An aspartate on a loop of cytidine deaminase, the target here, marks the spot where both chains of an antibody Fv meet in the modelled complex. Around it, the site takes in the end of a helix, neighbouring strands and loops, and the target's N-terminus.

The target sequence is: MSMKPEVQAQLIRAARAVRRHAYAPYSRYPVGAALLTRSGKIYTGVNVENAAFPSGMCAERVAVFKAVSDGERAFEAIVVVTENGGAPCGACRQVLAEFGTDLEVVVADASGAVVLETTLAELLPASFGPQSLPGAEEA

The starting Fv is: VH: QVQLVQSGAEVKKPGASVKVSCKAFGYTFTDYYMHWVRQAPGQGLEWVGWIIIKLDLQRYAQKFQGRVTMTRDTSISTAYMELSRLRSDDTAVYYCARSDADRGYGMDSWGQGTMVTVSS VL: DIQMTQSPSSVSASVGDRVTIACQASQYINGFLNWYQQRPGKAPQLLIYKASNLQSGVPSRFSGSGSGTDFTLTINSLQPEDFATYYCQQTFSSPKTFGGGTKLEIK

Predicted complex (target, then binder):
Amino acid sequence: MSMKPEVQAQLIRAARAVRRHAYAPYSRYPVGAALLTRSGKIYTGVNVENAAFPSGMCAERVAVFKAVSDGERAFEAIVVVTENGGAPCGACRQVLAEFGTDLEVVVADASGAVVLETTLAELLPASFGPQSLPGAEEA
Amino acid sequence: QVQLVQSGAEVKKPGASVKVSCKAFGYTFTDYYMHWVRQAPGQGLEWVGWIIIKLDLQRYAQKFQGRVTMTRDTSISTAYMELSRLRSDDTAVYYCARSDADRGYGMDSWGQGTMVTVSS
Amino acid sequence: DIQMTQSPSSVSASVGDRVTIACQASQYINGFLNWYQQRPGKAPQLLIYKASNLQSGVPSRFSGSGSGTDFTLTINSLQPEDFATYYCQQTFSSPKTFGGGTKLEIK
């Protein structure tokens, strides 16, 4: 792990604090996220569920979209806080991977105890590719 | 205007350490990543690692893990690479090079290179 | 680690020729592919970043294309100063690996 312990603790605190704002009436599984950018800024996010589940939004993606909307495109670490330390879903991994796979990923439970410390590269299959994405290849 | 100036050539014996410096001019040092890349005589380029200057965070290629340390001093805009337990196959030119995310971490400015020779 | 395979390892060409250099990644790199030129005794210089973007000051006869795992550097109408070694590099994942290089020699 290359993230300094005090920075990790700061991100965990931020993700825990924002988590109480999650809109998760269907799963009852609130998630908080804190994203550290290259410039040192922290962007938080919470899951926002929808009765039409495909219309819901993960905490990680909310944090990324806020950062990108603010002009930030280089990310160094993300902390995700859940009740039991669940890892980011596949869709969230894909959104994060758009910016490279060096991203440090830390998952903590509701008490702030670290459950998982890894990189985005380790969470993605080695053979995964974007072959199904429109415009991935330009002729 | 952007310039990276490296320390001079070094001759070392096997088992020693070397510390190469890279002083940055003409840009905001903390806004960029600094890579270290080496090139053995007649060979290709090999990435050693990088340091995120603002955050003091490093990633190293696995083959150098445990032998390389990258640091920086933001007060004098200087990055450092130290390689320990040198062996003859560490003989190479060592380059520092900066990058940013907007250019996909492409290294758009390079130092002049520092020749490190390891021989008995 | 992501392996970068360049081909050919060398090519002989004449001034005015069109040359194409290929670079293949061992896995998906999302367009995080850069091209460098290195003249003998000099540090490398960035030509192309993010697969297809021309670095400032680089002549328009250089172009990059490709996506996914397969990338190409094209030099249209070679000039005398273009005889050098060319490297691709991925920066999607650490280590930020280079291709083996392609030496472009005058015929």

Every structure and every change in binding described here is a computer prediction, not a measurement. Binder residues carry the prefix H: for the heavy chain or L: for the light chain, and target residues have no prefix. Numbering runs sequentially along each chain, without an antibody scheme. Each variant is made from, and compared with, the best design so far, called the parent.

Does the L:Q27V variant show enhanced affinity over the parent?

Result: No, predicted affinity is diminished. In the starting design, L:Q27 of CDR-L1 only grazes A126. Valine replaces its flexible, polar side chain with a short, branched, hydrophobic one, and the variant cannot be placed reliably on the target. So faint an original contact does not explain the loss. The starting design remains the parent.

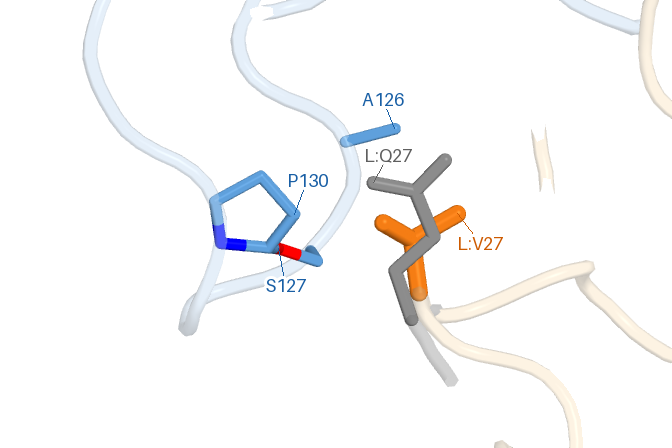
L:Q27V is shown near A126, S127 and P130, with the old side chain in gray, the new one in orange and target residues in blue. Only one of the repeated predictions is pictured each time, with dashes for its possible hydrogen bonds; only those that persist from model to model count as bonds in the text.

If H:R59G goes into the binder, is the complex more or less stable?

Result: About equally stable, by prediction. H:R59 of CDR-H2 rests against the loop aspartate, D102, and hydrogen-bonds to its backbone. Glycine gives this up and merely brushes M1. Elsewhere, H:W50 settles against D102 and L:Y28 against F128, while H:D56 loses its packing with K4. The new contacts may offset the missing arginine, but the substitution is not carried forward.

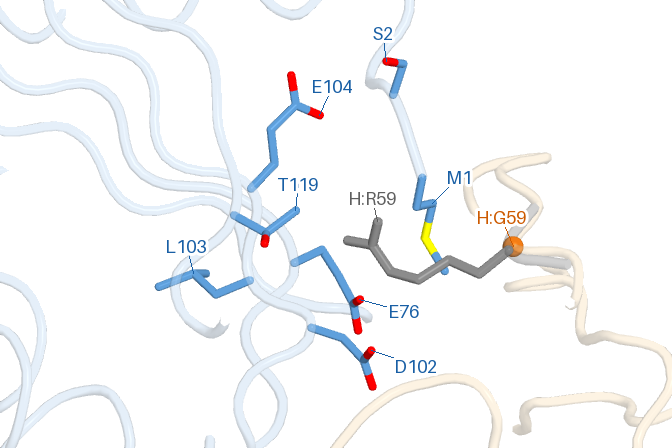
H:R59G is shown with M1, D102 and E104 among the surrounding target residues.

Should H:R59L go into the affinity-maturation round?

Result: No; it is predicted to undermine binding. Leucine cannot replace the arginine's hydrogen bond to D102, and no dependable binding arrangement emerges. Since glycine is tolerated, losing the arginine is unlikely to be the whole cause. A branched hydrophobic group beside the acidic loop may be more troublesome than an empty space. H:R59 stays.

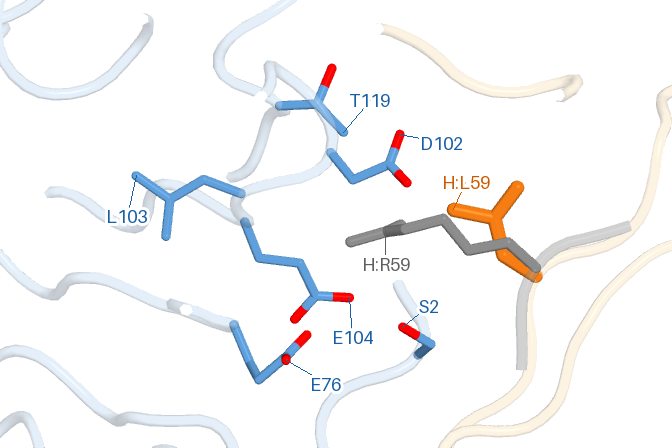
The H:R59L variant is laid onto the parent's pose, near E76, D102 and E104.

Up, down, or flat: how does the H:L55Y variant affect binding?

Result: Down, as computed. H:L55 of CDR-H2 lies against L36 and E76, both on target strands. With tyrosine there, the complex is too uncertain for its contacts to be read. Leucine against leucine is a natural hydrophobic pairing, and the longer, rigid ring may not fit the same space. The parent keeps its leucine.

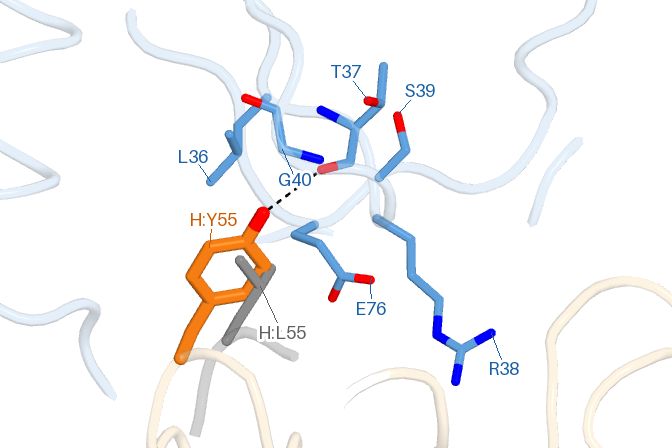
H:L55Y is shown beside L36, R38, S39 and E76.

Would H:A101Y make the binder better?

Result: Probably, yes; predicted binding improves. H:A101 of CDR-H3 touches A74, whereas tyrosine extends to R73 and to the helix residue F99. An aromatic ring offers a broad surface to both an arginine and a phenylalanine, so it plausibly fills room that a methyl group leaves empty. This variant becomes the parent.

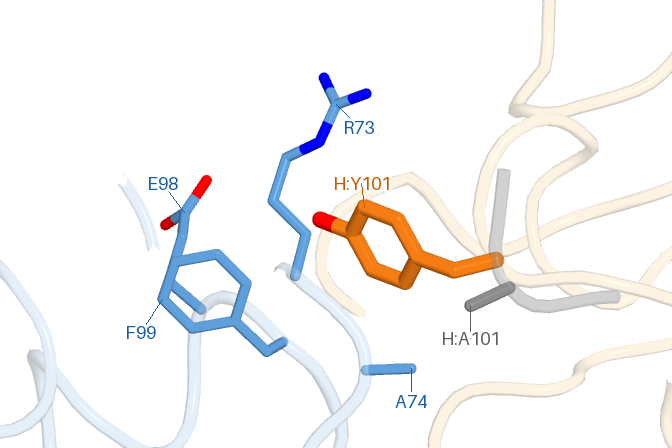
H:A101Y is shown with R73, A74, E98 and F99.

What happens to affinity for the target when H:W50H is introduced?

Result: Predicted affinity rises. At this CDR-H2 position, tryptophan and histidine alike make only glancing contact with D102, so the contacts do not account for the gain. A smaller, more polar ring might sit more comfortably near the aspartate, but that is conjecture. H:W50H joins H:A101Y in the parent.

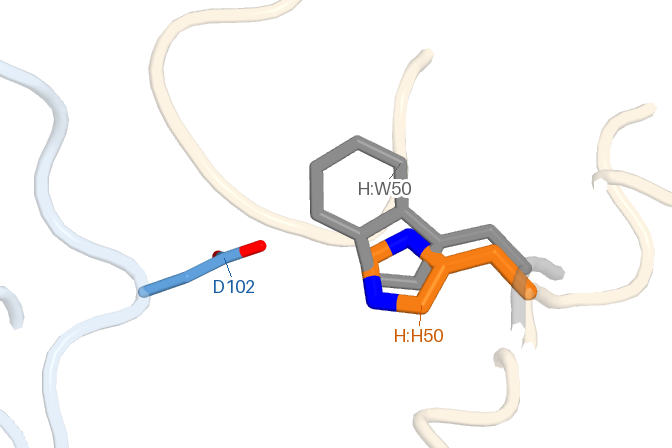
H:W50H is shown next to D102.

Does the H:Q58R variant bind more tightly than the parent?

Result: No, the expected affinity is comparable. H:Q58 of CDR-H2 just skims M1, and arginine finds no lasting partner on the target. The position seems peripheral enough that an added positive charge has little to act on. The substitution is left out.

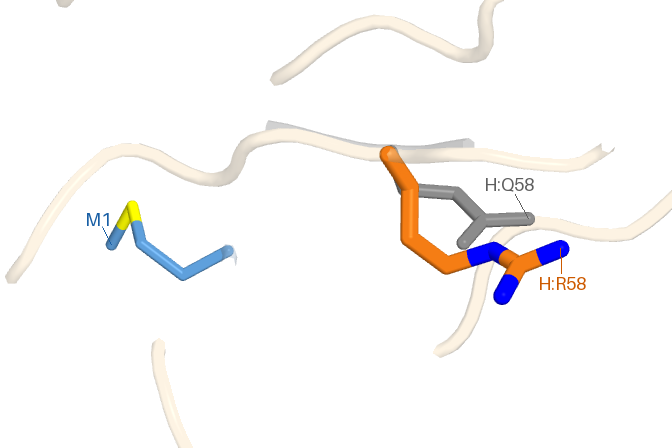
H:Q58R is shown near the target's M1.

With H:L57R in the binder, would the complex be more or less stable?

Result: Less stable, as modelled. In the parent, H:L57 of CDR-H2 lies loosely along the N-terminal residues M1 to K4. Arginine packs against M3, hydrogen-bonds to the backbone of E76 and forms salt bridges with E76 and E104. Meanwhile, the backbone of H:T30 loses a hydrogen bond to R38. Charged groups must shed water to pair up, and the new salt bridges may not repay that cost along with the lost bond. H:L57 is retained.

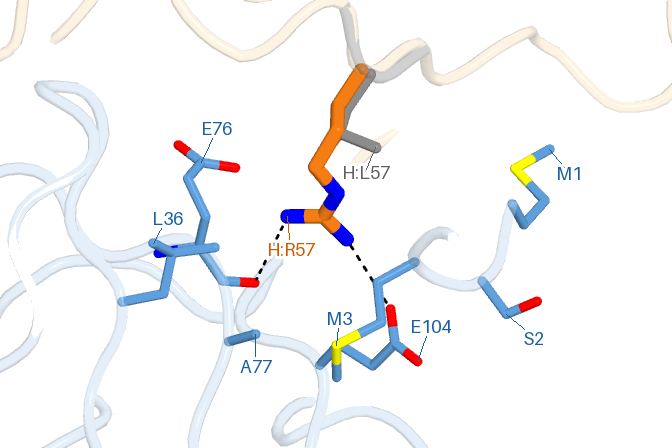
H:L57R is shown with M3, L36, E76 and E104.

Does H:R59V belong in the affinity-maturation round?

Result: No; it is predicted to undermine binding severely. The arginine's packing and hydrogen bond at D102 give way to a complex with no trustworthy geometry. Although the parent has changed since the leucine variant, both results suggest that branched hydrophobic side chains suit this polar spot poorly, even though glycine is tolerated. The parent is unchanged.

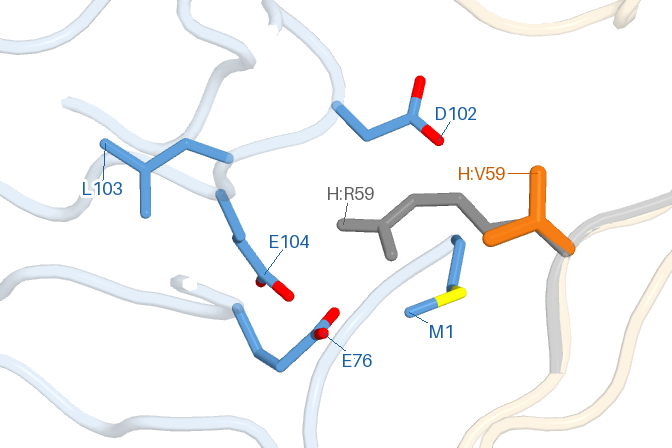
The H:R59V variant is overlaid on the parent's pose, beside M1, E76, D102 and E104.

Does binding go up, go down, or stay flat with H:Y101H?

Result: Down, and by a large predicted margin. Tyrosine spans R73 and F99, while histidine scarcely reaches A74. The binder also shifts on the target, and H:T30 loses its backbone hydrogen bond to R38. Taken with the earlier alanine, this suggests that the position needs tyrosine's reach and surface, which a smaller, more polar ring cannot supply. H:Y101 stays.

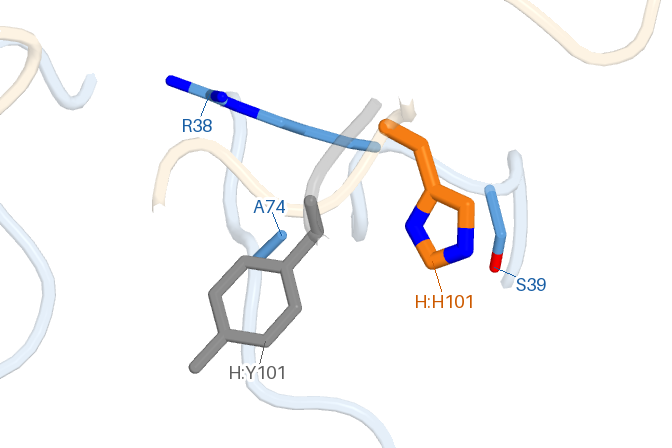
H:Y101H is shown near R38, S39 and A74, with the parent laid onto the variant's pose.

Would L:F92N improve the binder?

Result: Probably not; it looks worse in the prediction. L:F92 of CDR-L3 covers G100 and T101 with its ring while its backbone hydrogen-bonds to T101. Asparagine keeps the backbone bonding and adds a side-chain hydrogen bond to T101, but the packing disappears. So do the bonds from L:S93 to T101 and from H:T30 to R38.

There are gains elsewhere: H:Y101 meets A74, L:F32 meets G100, and L:N30 bonds to the backbone of A97. They appear insufficient, which suggests that a ring over this loop is worth more than an extra polar contact. The substitution is set aside.

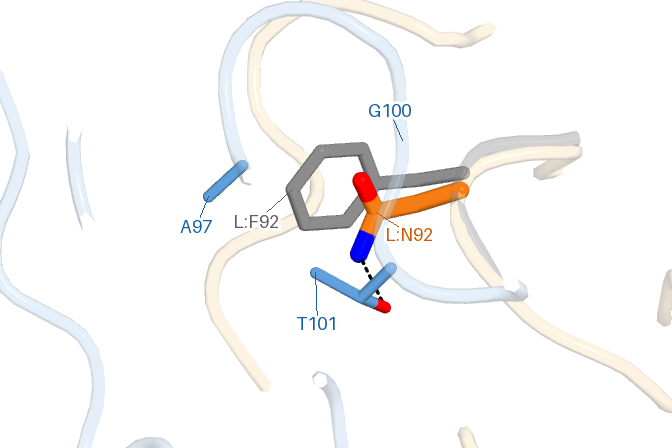
L:F92N is shown with A97, G100 and T101.

What happens to affinity when H:I52Y is introduced into the binder?

Result: Computed affinity falls steeply. H:I52 of CDR-H2 nestles against both R38 and E76. Tyrosine stays on R38 and hydrogen-bonds to its backbone, but leaves E76. CDR-H1 loses its hold on R38, both the backbone hydrogen bonds from H:T30 and H:D31 and the packing from H:Y33.

New contacts of H:L55 with G40, H:L57 with E76 and H:Y101 with A74 do not make up the difference. The likely reading is that the bulky ring disturbs the way its neighbours enclose R38. Isoleucine remains in the parent.

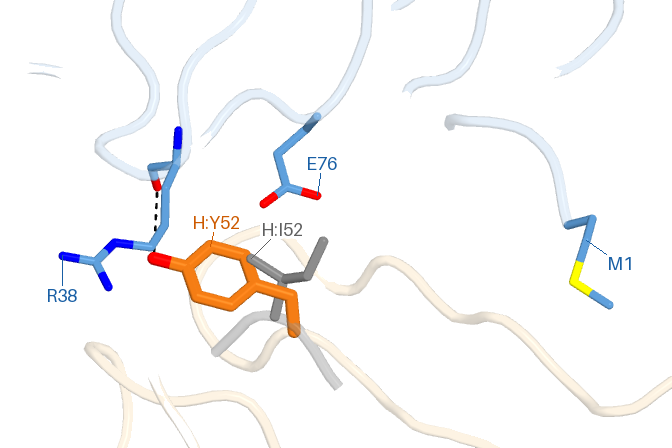
H:I52Y is shown with M1, R38 and E76.

Does the H:L57T variant show enhanced affinity over the parent?

Result: No, modelled affinity is diminished. Threonine trades leucine's light contact along the N-terminus for equally light contact with M3 and E76. H:Y33 stops packing against E76, and the H:T30 bond to R38 is lost. Both threonine and arginine fare worse than leucine, so a hydrophobic side chain here may help seat the neighbouring residues, though its own contacts say little. The parent stands.

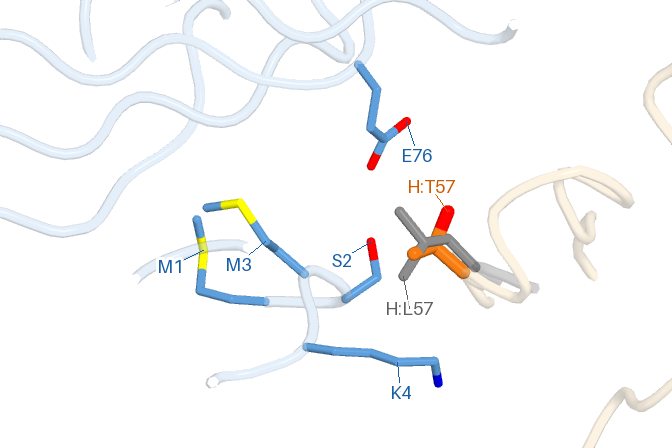
H:L57T is shown beside E76 and the stretch from M1 to K4.

If L:F32K goes into the binder, does the complex gain or lose stability?

Result: It is predicted to be far less stable. L:F32 of CDR-L1 leans on F99, the same target ring that H:Y101 touches. The lysine variant yields no credible placement, so its contacts are unknown. Presumably a flexible, charged side chain is a poor substitute within this aromatic cluster. L:F32 is kept.

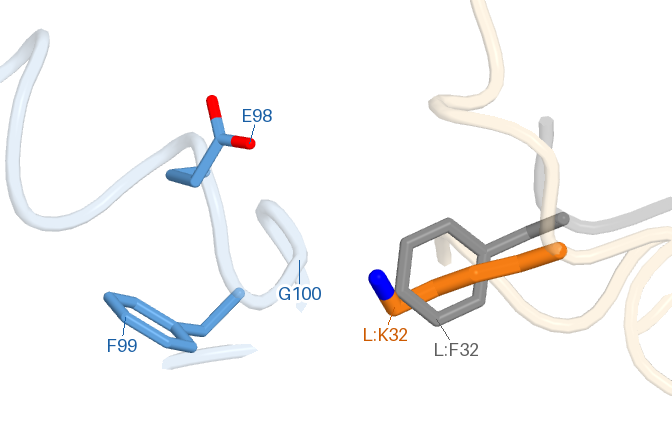
L:F32K is shown with E98, F99 and G100.

Should L:F92Y go into the affinity-maturation round?

Result: Yes; it is predicted to boost binding. Tyrosine preserves phenylalanine's packing against G100 and T101, as well as the backbone bonding to T101. It also reaches A97, packing against it and hydrogen-bonding to its backbone. Carbonyls near the end of a helix often have room for a donor, which may be why the added hydroxyl helps. Unlike asparagine, tyrosine adds a polar contact without giving up the ring. This variant becomes the parent.

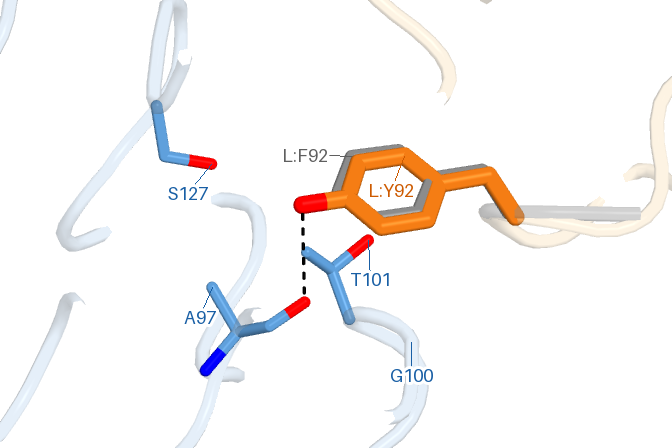
L:F92Y is shown with A97, G100, T101 and S127.

Up, down, or flat: what does H:Y33D do to binding?

Result: Down, by prediction. H:Y33 of CDR-H1 packs against R38 and E76 and hydrogen-bonds to E76. Aspartate keeps contact with R38 and forms a salt bridge with it, but no longer engages E76. H:T30 loses its bond to R38, and H:Y101 loses F99 while gaining A74. Tyrosine can serve both members of this oppositely charged target pair, whereas a negative charge probably attracts one and repels the other. The substitution is not adopted.

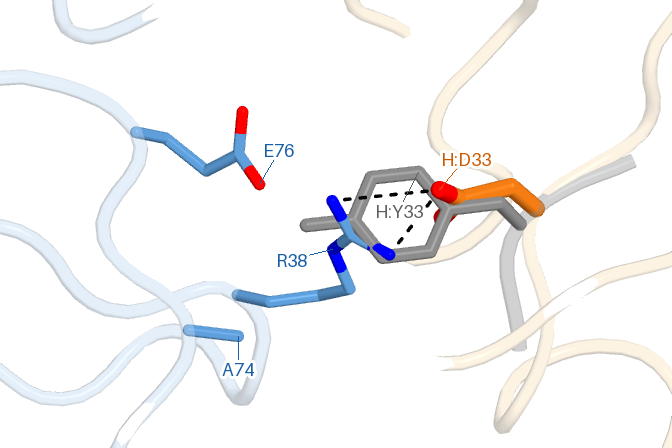
H:Y33D is shown with R38, A74 and E76.

Which design ranks best overall?

It is the variant carrying H:W50H, H:A101Y and L:F92Y. Its predicted binding is far better than that of the starting design, although confidence in its modelled interface is only moderate.

Its sequence is: VH: QVQLVQSGAEVKKPGASVKVSCKAFGYTFTDYYMHWVRQAPGQGLEWVGHIIIKLDLQRYAQKFQGRVTMTRDTSISTAYMELSRLRSDDTAVYYCARSDYDRGYGMDSWGQGTMVTVSS VL: DIQMTQSPSSVSASVGDRVTIACQASQYINGFLNWYQQRPGKAPQLLIYKASNLQSGVPSRFSGSGSGTDFTLTINSLQPEDFATYYCQQTYSSPKTFGGGTKLEIK

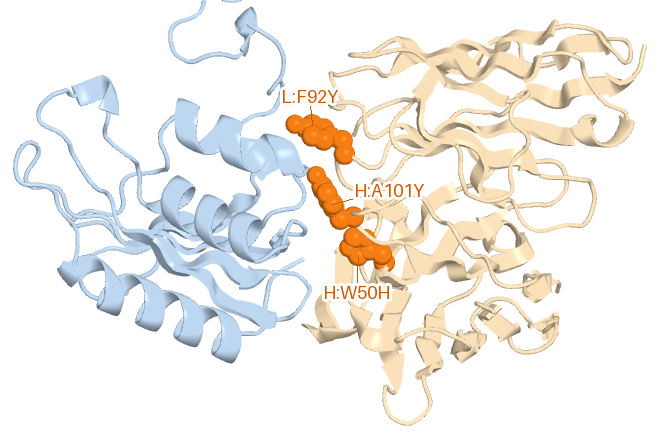
The whole final complex is shown with the target in pale blue, the binder in pale orange, and the side chains from H:W50H, H:A101Y and L:F92Y as orange spheres.

What does this target want from a binder?

The predictions favor aromatic side chains around the helix end and the loop that follows: L:F32 against F99, H:Y101 spanning F99 and R73, and L:Y92 covering G100 and T101 while bonding to A97. Around R38 and E76, they favor tyrosine at H:33 and aliphatic packing from H:I52 and H:L55, leaving room for the CDR-H1 backbone to bond to R38.

D102 has polar partners in H:R59, L:S94 and L:K96. The light-chain pair goes untested, and glycine can stand in for the arginine in the starting design. Histidine is preferred to tryptophan at H:50, and leucine to arginine or threonine at H:57, for reasons the direct contacts leave unclear.

The predictions disfavor branched hydrophobic residues at H:59, valine at L:27, tyrosine at H:52 or H:55, and smaller polar or charged replacements for the aromatics at H:33, H:101, L:32 and L:92. An added hydrogen bond or salt bridge is favored in this series only where the existing packing survives.